Scientist: The target is a MoaD family protein from Thermoprotei: MNRSVKVKIKVYMTLPETLGWKEKIIELPRDKSTFRDLLDKLEDIKKIKDDLEKKGWRLIILVNGKHIEFLNGMDTVLNDGDEIAIFPPAAGG

The starting antibody Fv, numbered sequentially along each chain, is: VH: EVQLLESGGGLEQPGGSLRLSCVVSGFTISNYWMNWVRQAPGKGLEWVAIIAPGEDLTYHADSVKGRFTISRDDSKNTLFLQMNNLRAEDTAVYYCTTQKYTRGYFTYVFWGQGTLVTVSS VL: DIVMTQSPLSLPVSPGEPASISCRSTQSLLFNGKNYLDWYLQKPGQSPQLLIYLASKRASGVPDRFSGSGSGTYFTLKISRVEAEDFGVYYCVQGMDTSPTFGQGTKLEIK

Predicted starting complex, target first:
Amino acid sequence: MNRSVKVKIKVYMTLPETLGWKEKIIELPRDKSTFRDLLDKLEDIKKIKDDLEKKGWRLIILVNGKHIEFLNGMDTVLNDGDEIAIFPPAAGG
Amino acid sequence: EVQLLESGGGLEQPGGSLRLSCVVSGFTISNYWMNWVRQAPGKGLEWVAIIAPGEDLTYHADSVKGRFTISRDDSKNTLFLQMNNLRAEDTAVYYCTTQKYTRGYFTYVFWGQGTLVTVSS
Amino acid sequence: DIVMTQSPLSLPVSPGEPASISCRSTQSLLFNGKNYLDWYLQKPGQSPQLLIYLASKRASGVPDRFSGSGSGTYFTLKISRVEAEDFGVYYCVQGMDTSPTFGQGTKLEIK
Repeated sequence: MNRSVKVKIKVYMTLPETLGWKEKIIELPRDKSTFRDLLDKLEDIKKIKDDLEKKGWRLIILVNGKHIEFLNGMDTVLNDGDEIAIFPPAAGG
Repeated sequence: EVQLLESGGGLEQPGGSLRLSCVVSGFTISNYWMNWVRQAPGKGLEWVAIIAPGEDLTYHADSVKGRFTISRDDSKNTLFLQMNNLRAEDTAVYYCTTQKYTRGYFTYVFWGQGTLVTVSS
Repeated sequence: DIVMTQSPLSLPVSPGEPASISCRSTQSLLFNGKNYLDWYLQKPGQSPQLLIYLASKRASGVPDRFSGSGSGTYFTLKISRVEAEDFGVYYCVQGMDTSPTFGQGTKLEIK
């Protein structure tokens, strides 16, 4: 059995310019593989997320196409091969 | 002011192919989540596929995976659905629709008038 | 996937009567104090249009005879007095996923 999981994180729209990257593969220990644990390795995303939330805005965070709020939020368990897509908040029309 | 105009529907045989187009006016699709949703005659709504803003990140319903491909051309403000290996159960009106994401929440805001796809022998 | 089940599937009413439609989900739609459930109306020959979002909020231009209620896994759409323009098929939809699921629809039709 693998002692780790590998997840792919891809950031979209204005985020690549802000962050200086578009895509990363992150390896997590299997016993510390929640989305919270992922963000602990991605301080730049964590800061943007926190700053937006202070203003009442939220990143769009998808795990294999499912919005993280319909999973377990920050405590969502990630599996090997999972794909995380992160978008800036869209303005309402 | 806003219009989503689907085209490319028609009659096709099982195993055949069709390509649907949705030309959008009144807003620029590059910042929007674009979708295809279908409705079989006398039946309810079924989501088919979605494409993320500005990128080629896509998701498809299990019933169409491997057969249908959503795509976009932002320079032409146009959404596409390539439909291969058609089956009778694909017979439906196909709607182009836009999701707006506000406060962590998706809603279908604008809908086209639909294009009919009929698959029969 | 979250399965959405509506009841009834057909609802005959006379204009002026009240109507009530229910929607049940296999998973709670309540997150952070919000219920992620929408109601749409598809009038004959038309594309769907949004009526209610977040279970209870009326979309712009929707008359106050429409009200939504419920929480978690059970939701209700009520029309206090049905008007001629209200006939059509009503859908509940969970509104969070990139692969949302629709209820089967409830056809509101003239008795």

All structures and binding effects here are computed, not measured.

In CDR-L3, VL Thr98 packs on target Leu62 and hydrogen-bonds to the Gly65 backbone, while VL Ser99 grazes Lys66. What is the effect of T98V with S99P?

Colleague: Predicted binding suffers greatly, and no reliable pose emerges. Valine lacks threonine's hydroxyl and proline restricts the backbone, so either could upset this loop. We keep the starting design.

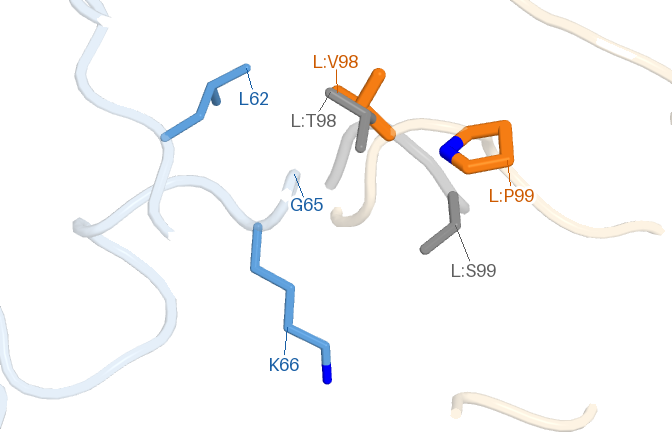
VL T98V and S99P near target Leu62, Gly65 and Lys66, with old side chains gray, new ones orange and target residues blue. Each close-up shows one of several predicted models, with close polar atoms joined by dashes; the discussion ignores those that don't recur across predictions.

Scientist: In CDR-H3, VH Tyr101 rests on target Ile60 and His67, hydrogen-bonding to the latter, and VH Phe106 brushes His67. Does Y101I with F106N enhance binding?

Colleague: No, predicted binding is essentially unaltered, so neither is kept. The pose shifts, Ile101 only skims target Ile60 and Ala90, and Asn106 has no lasting contact. The aromatic contacts seem dispensable in that shifted pose.

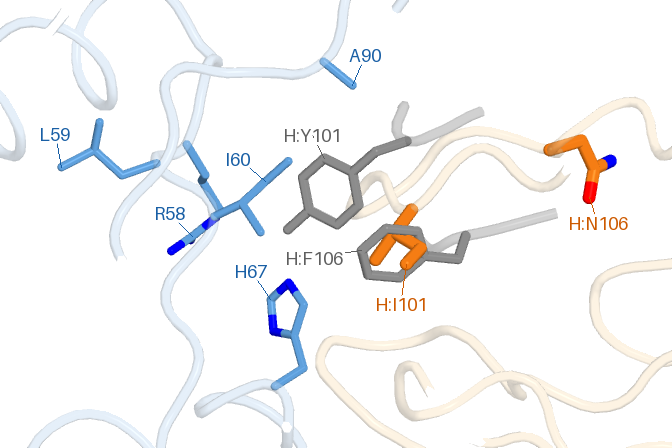
VH Y101I and F106N near target Ile60, His67 and Ala90.

Scientist: VH Leu57, in CDR-H2, lies against target Tyr12 and Phe87. Is L57W deleterious?

Colleague: No, it is predicted to be advantageous, and this mutant becomes the working design. Tryptophan keeps both contacts and adds target Leu62 and Ala85. Its broad ring probably covers this hydrophobic strand surface better, even though VH Trp33 loses Leu62 and VH Tyr101 loses His67.

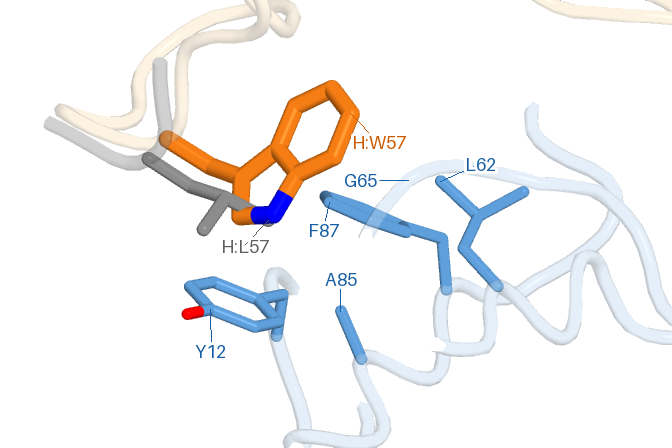
VH L57W with target Tyr12, Leu62, Ala85 and Phe87.

Scientist: That tryptophan now spans four target residues, and nearby VH Pro53 touches target Met13. How does W57M with P53V affect binding?

Colleague: Predicted binding drops sharply, so both are discarded. Val53 adds target Ala91, but Met57 loses Leu62. Reduced coverage or a loop loosened without proline could be responsible.

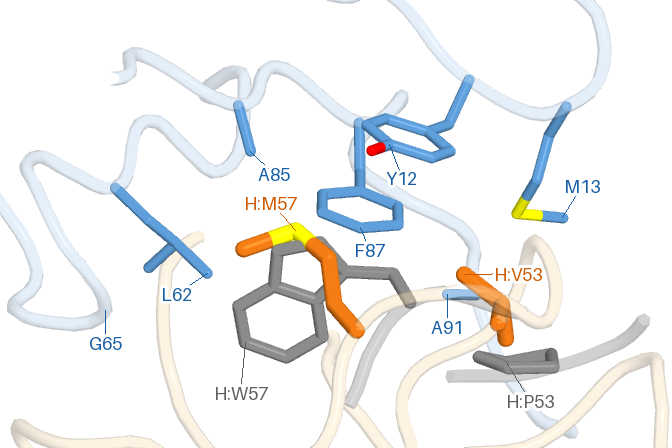
VH W57M and P53V near target Tyr12, Met13, Leu62, Phe87 and Ala91.

Scientist: VH Tyr59, also in CDR-H2, sits against target Gly65. Does Y59L improve binding?

Colleague: No, the prediction hardly moves, and tyrosine stays. Leucine covers Gly65 too, suggesting that this contact needs no aromatic ring.

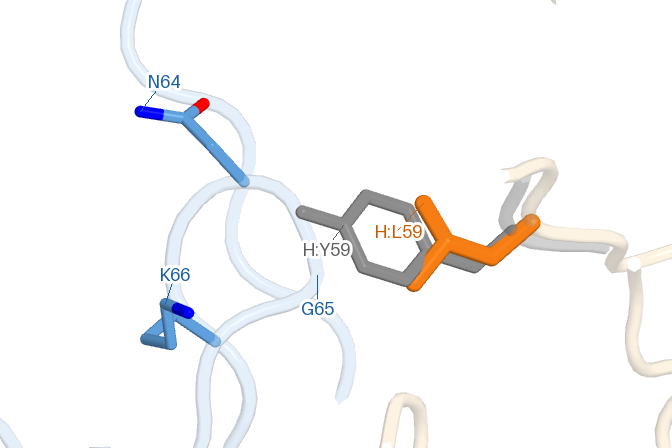
VH Y59L beside target Asn64, Gly65 and Lys66.

Scientist: VH Trp57 covers the hydrophobic patch, and VL Phe31 in CDR-L1 leans on target Arg58 and Glu69. Is VH W57L with VL F31Y harmful?

Colleague: Yes, it is predicted to be deleterious and is set aside. Leu57 gives up target Leu62 and Ala85, and Tyr31 retains only Glu69. The earlier comparison of leucine with tryptophan makes position 57 a likely contributor.

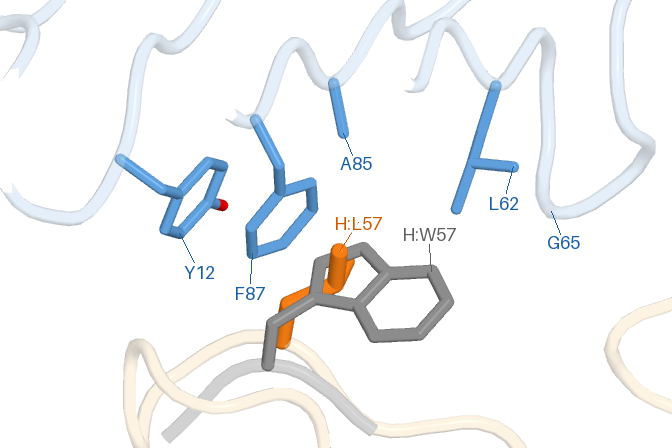
VH W57L with target Tyr12, Leu62, Ala85 and Phe87.

Scientist: VH Asn31, in CDR-H1, grazes target Gly92. VH Glu55, in CDR-H2, packs on target Tyr12 and Met13 and hydrogen-bonds to the Met13 backbone. What do N31Q and E55I do?

Colleague: Modelled binding suffers badly, with no dependable pose, and neither is kept. Isoleucine's side chain cannot hydrogen-bond, which is a plausible cause, though N31Q may contribute.

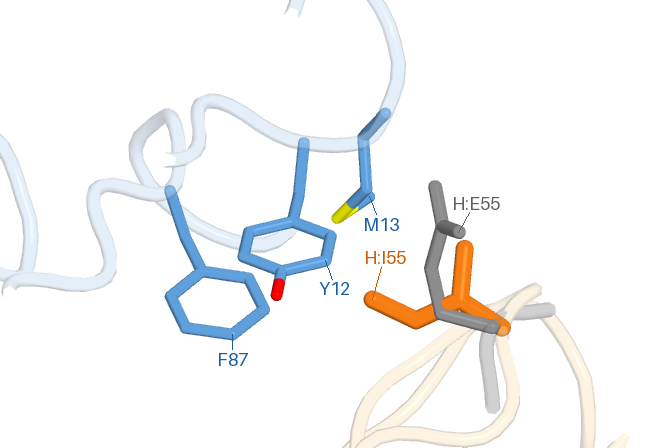
VH E55I near target Tyr12, Met13 and Phe87.

Scientist: Return to VL Thr98, with its packing on target Leu62 and bond to Gly65. Does T98N alone enhance binding?

Colleague: No, it reduces predicted binding, so threonine remains. Asparagine still touches Leu62 but loses the hydrogen bond. Polarity alone seems insufficient, with threonine's short side chain better placed to reach the backbone.

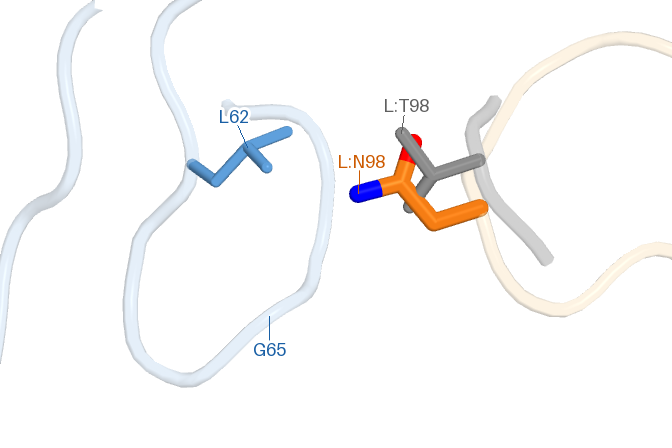
VL T98N with target Leu62 and Gly65.

Scientist: VL Tyr36, in CDR-L1, only brushes target Arg58. Is Y36R deleterious?

Colleague: No, it is computed to be neutral and is not adopted. Arginine finds no steady partner, and tyrosine probably had little contact to lose.

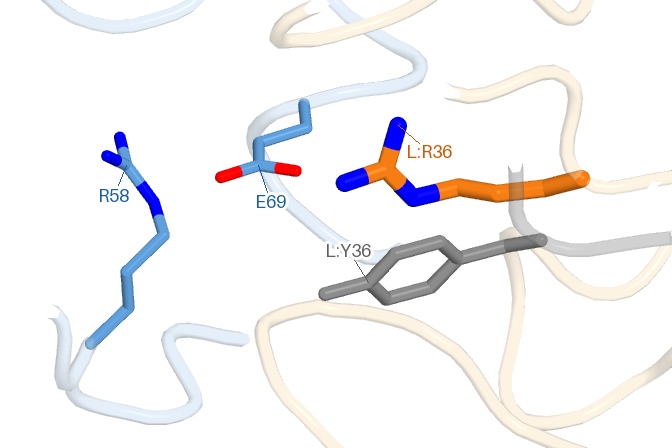
VL Y36R near target Arg58 and Glu69.

Scientist: VL Asp97, in CDR-L3, hydrogen-bonds to the target's His67 backbone and rests on Phe70. What follows from D97G?

Colleague: Predicted binding weakens, so aspartate stays. Glycine keeps only a faint contact with His67. Removing the side chain probably costs an anchor and makes the loop more flexible.

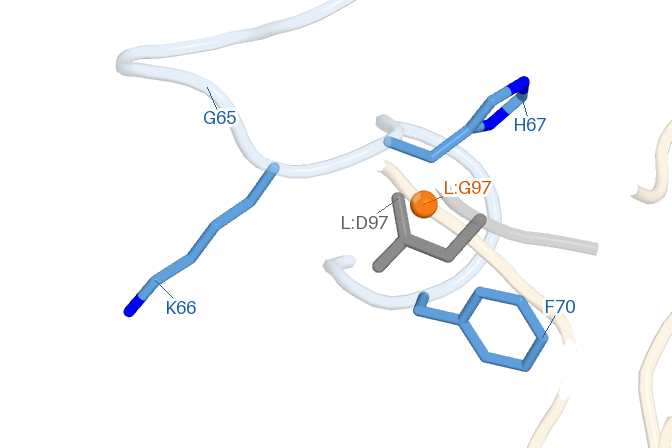
VL D97G near target Lys66, His67 and Phe70.

Scientist: VH Tyr32, in CDR-H1, lies on target Gly92 and Gly93, while VL Thr98 holds Leu62 and Gly65. Does VH Y32S with VL T98A strengthen binding?

Colleague: No, binding is predicted to fall, and both are dropped. Ser32 merely grazes Gly92, and Ala98 grazes Gly65 without bonding to it. Both smaller side chains surrender contacts, so either may be responsible.

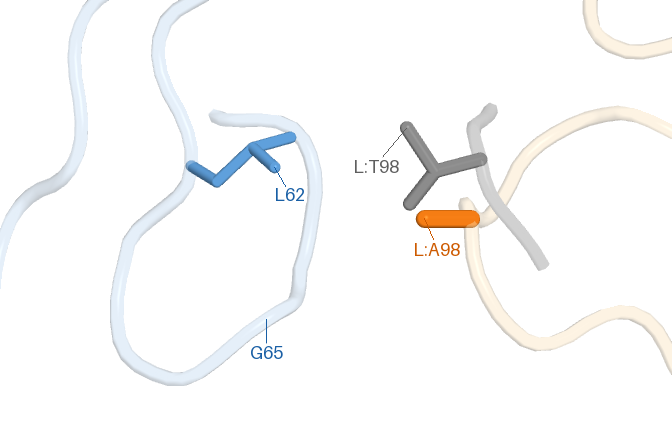
VL T98A with target Leu62 and Gly65.

Scientist: VH Arg103, in CDR-H3, packs on the target's Trp57, and VL Phe31 on its Arg58 and Glu69. Does VH R103K with VL F31W hurt?

Colleague: No, the pair is neutral in the predictions and is not carried forward. Lys103 keeps its contact and gains a backbone hydrogen bond with target Pro89, while Trp31 additionally reaches target Trp57. The contacts don't explain the lack of benefit.

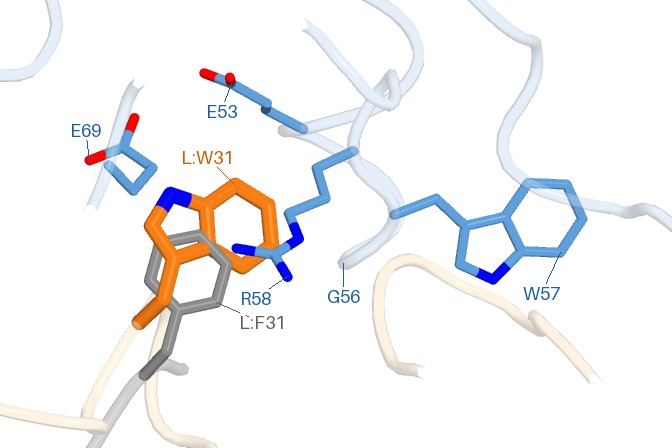
VL F31W near target Trp57, Arg58 and Glu69.

Scientist: VH Glu55 touches target Tyr12 and Met13 and bonds to the Met13 backbone. What is the effect of E55D?

Colleague: Binding is expected to suffer, so glutamate stays. Aspartate preserves the charge and hydrogen bond but no longer packs on Met13, and VL Asp97 loses target Phe70. The extra methylene of glutamate apparently lets it bond and pack at once.

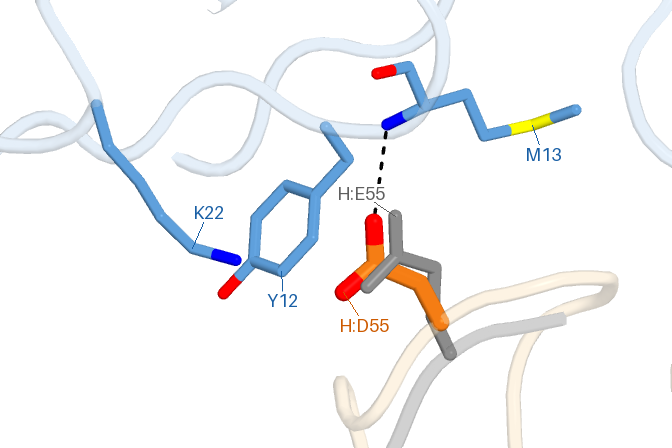
VH E55D with target Tyr12, Met13 and Lys22.

Scientist: VH Trp33, in CDR-H1, sits on target Ile60 and Phe87, and VH Lys100, in CDR-H3, skims Gly93. Does W33F with K100P enhance binding?

Colleague: No, predicted binding declines, and neither is retained. Phe33 loses Ile60, Pro100 has no stable contact, and VH Tyr32 loses target Gly93. The smaller ring or proline's backbone constraint could account for it.

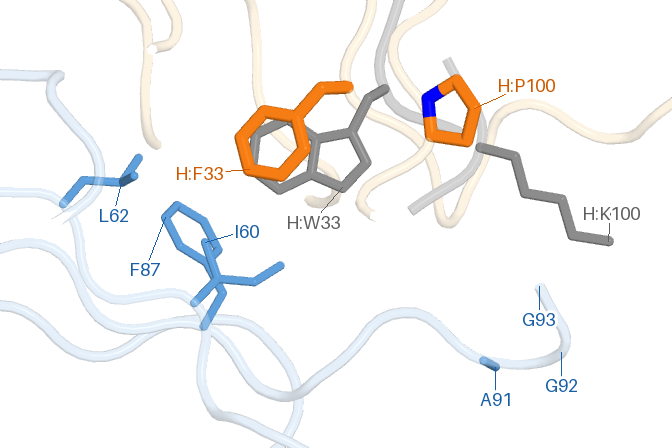
VH W33F and K100P near target Ile60, Phe87 and Gly93.

Scientist: VH Gly104, in CDR-H3, just reaches target Arg58, while VL Phe31 packs on Arg58 and Glu69. Is VH G104N with VL F31D deleterious?

Colleague: No, it is predicted to help, and both enter the working design. Asn104 packs on Arg58 and hydrogen-bonds to the target backbone at Gly56 and Arg58, while Asp31 forms a salt bridge with Arg58. VH Tyr101 also gains a backbone bond with target Gly92. Polar partners seem to suit this exposed loop, though the two mutations' shares are unknown.

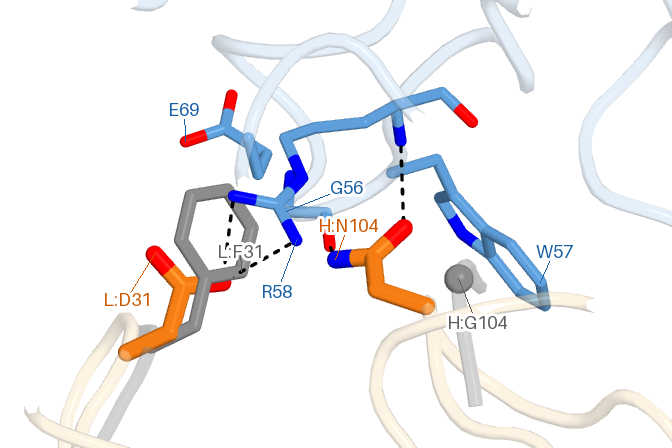
VH G104N and VL F31D near target Gly56, Trp57, Arg58 and Glu69.

Scientist: VH Arg103 still lies against target Trp57, and VL Tyr36 now has no steady contact. How does VH R103F with VL Y36D affect binding?

Colleague: Predicted binding improves, and both join the working design. Neither new residue holds a contact, but VH Trp33 gains target Ile60 and Leu62, and VH Asn104 adds a bond from its own backbone to Arg58. VH Asn31 loses a backbone bond with target Gly93. The benefit looks indirect, perhaps through better loop seating or less positive charge near Arg58.

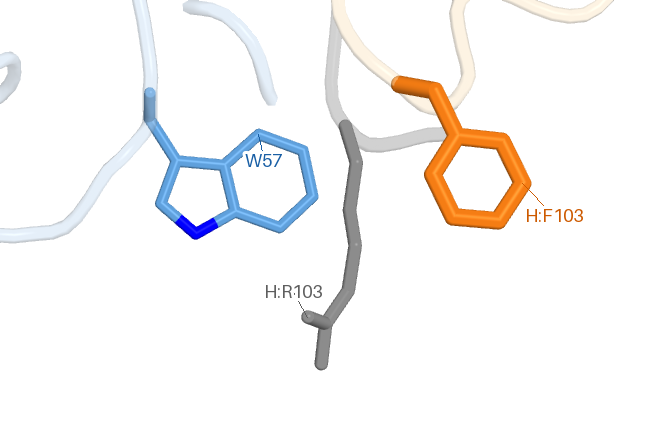
VH R103F beside target Trp57.

Scientist: In CDR-H3, neither VH Thr102 nor VH Phe103 steadily touches the target. Does T102N with F103R enhance binding?

Colleague: No, it reduces predicted binding and is discarded. Asn102 makes no lasting contact. Arg103 returns to target Trp57, but VH Trp33 loses Ile60, and VH Asn104 loses its bond to Gly56 and its own backbone's bond to Arg58. This fits an indirect role for position 103, although T102N prevents a clean attribution.

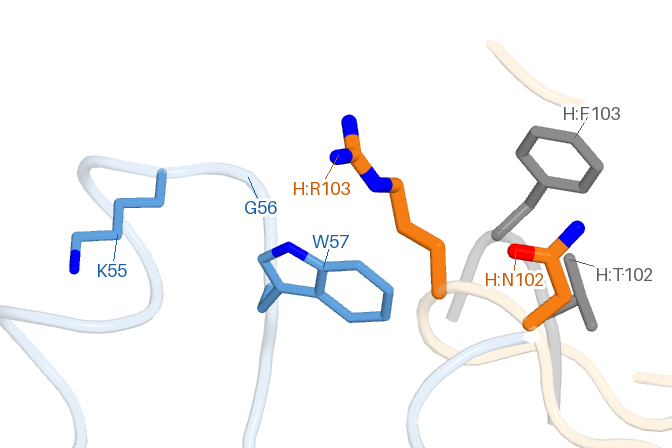
VH F103R and T102N near target Lys55, Gly56 and Trp57.

Scientist: Which design is best overall?

Colleague: The working design carrying VH L57W, R103F and G104N with VL F31D and Y36D. It has a confidently modelled interface and is predicted to bind far better than the start: VH: EVQLLESGGGLEQPGGSLRLSCVVSGFTISNYWMNWVRQAPGKGLEWVAIIAPGEDWTYHADSVKGRFTISRDDSKNTLFLQMNNLRAEDTAVYYCTTQKYTFNYFTYVFWGQGTLVTVSS VL: DIVMTQSPLSLPVSPGEPASISCRSTQSLLDNGKNDLDWYLQKPGQSPQLLIYLASKRASGVPDRFSGSGSGTYFTLKISRVEAEDFGVYYCVQGMDTSPTFGQGTKLEIK

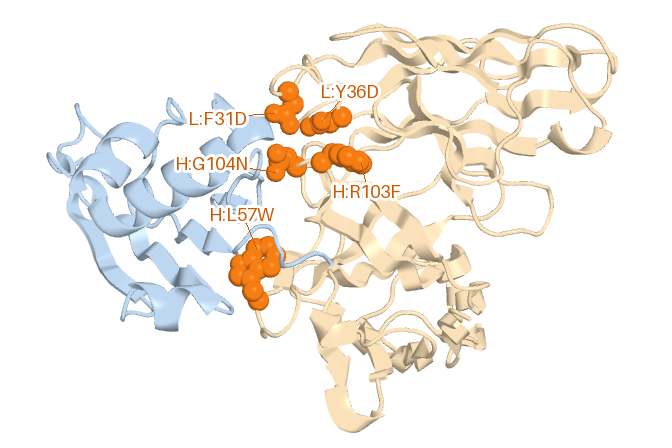
The final complex, with the target pale blue, the binder pale orange and side chains that differ from the start as orange spheres.

Scientist: What does this target want from a binder?

Colleague: The predictions favor broad aromatic cover on its hydrophobic strands. Tryptophan at VH 57 spans target Tyr12, Leu62, Ala85 and Phe87, and is the only gain traced to a single mutation. VH Trp33 complements it on Ile60, Leu62 and Phe87.

Around that patch, they favor polar side chains with the reach to bond to the target's backbone: VH Glu55 to Met13, VL Thr98 to Gly65 and VL Asp97 to His67, the last also pairing with Lys66. At target Arg58, they favor VH Asn104 together with VL Asp31, supported indirectly by the pairing of VH Phe103 and VL Asp36.

They argue against shrinking the tryptophans, shortening VH Glu55 or replacing the CDR-L3 anchors. Both mutants that add a CDR3 proline also fare poorly, though each carries a second mutation. VH 59 tolerates leucine, and extra aromatic bulk at VL 31 shows no predicted benefit in the pairings tried.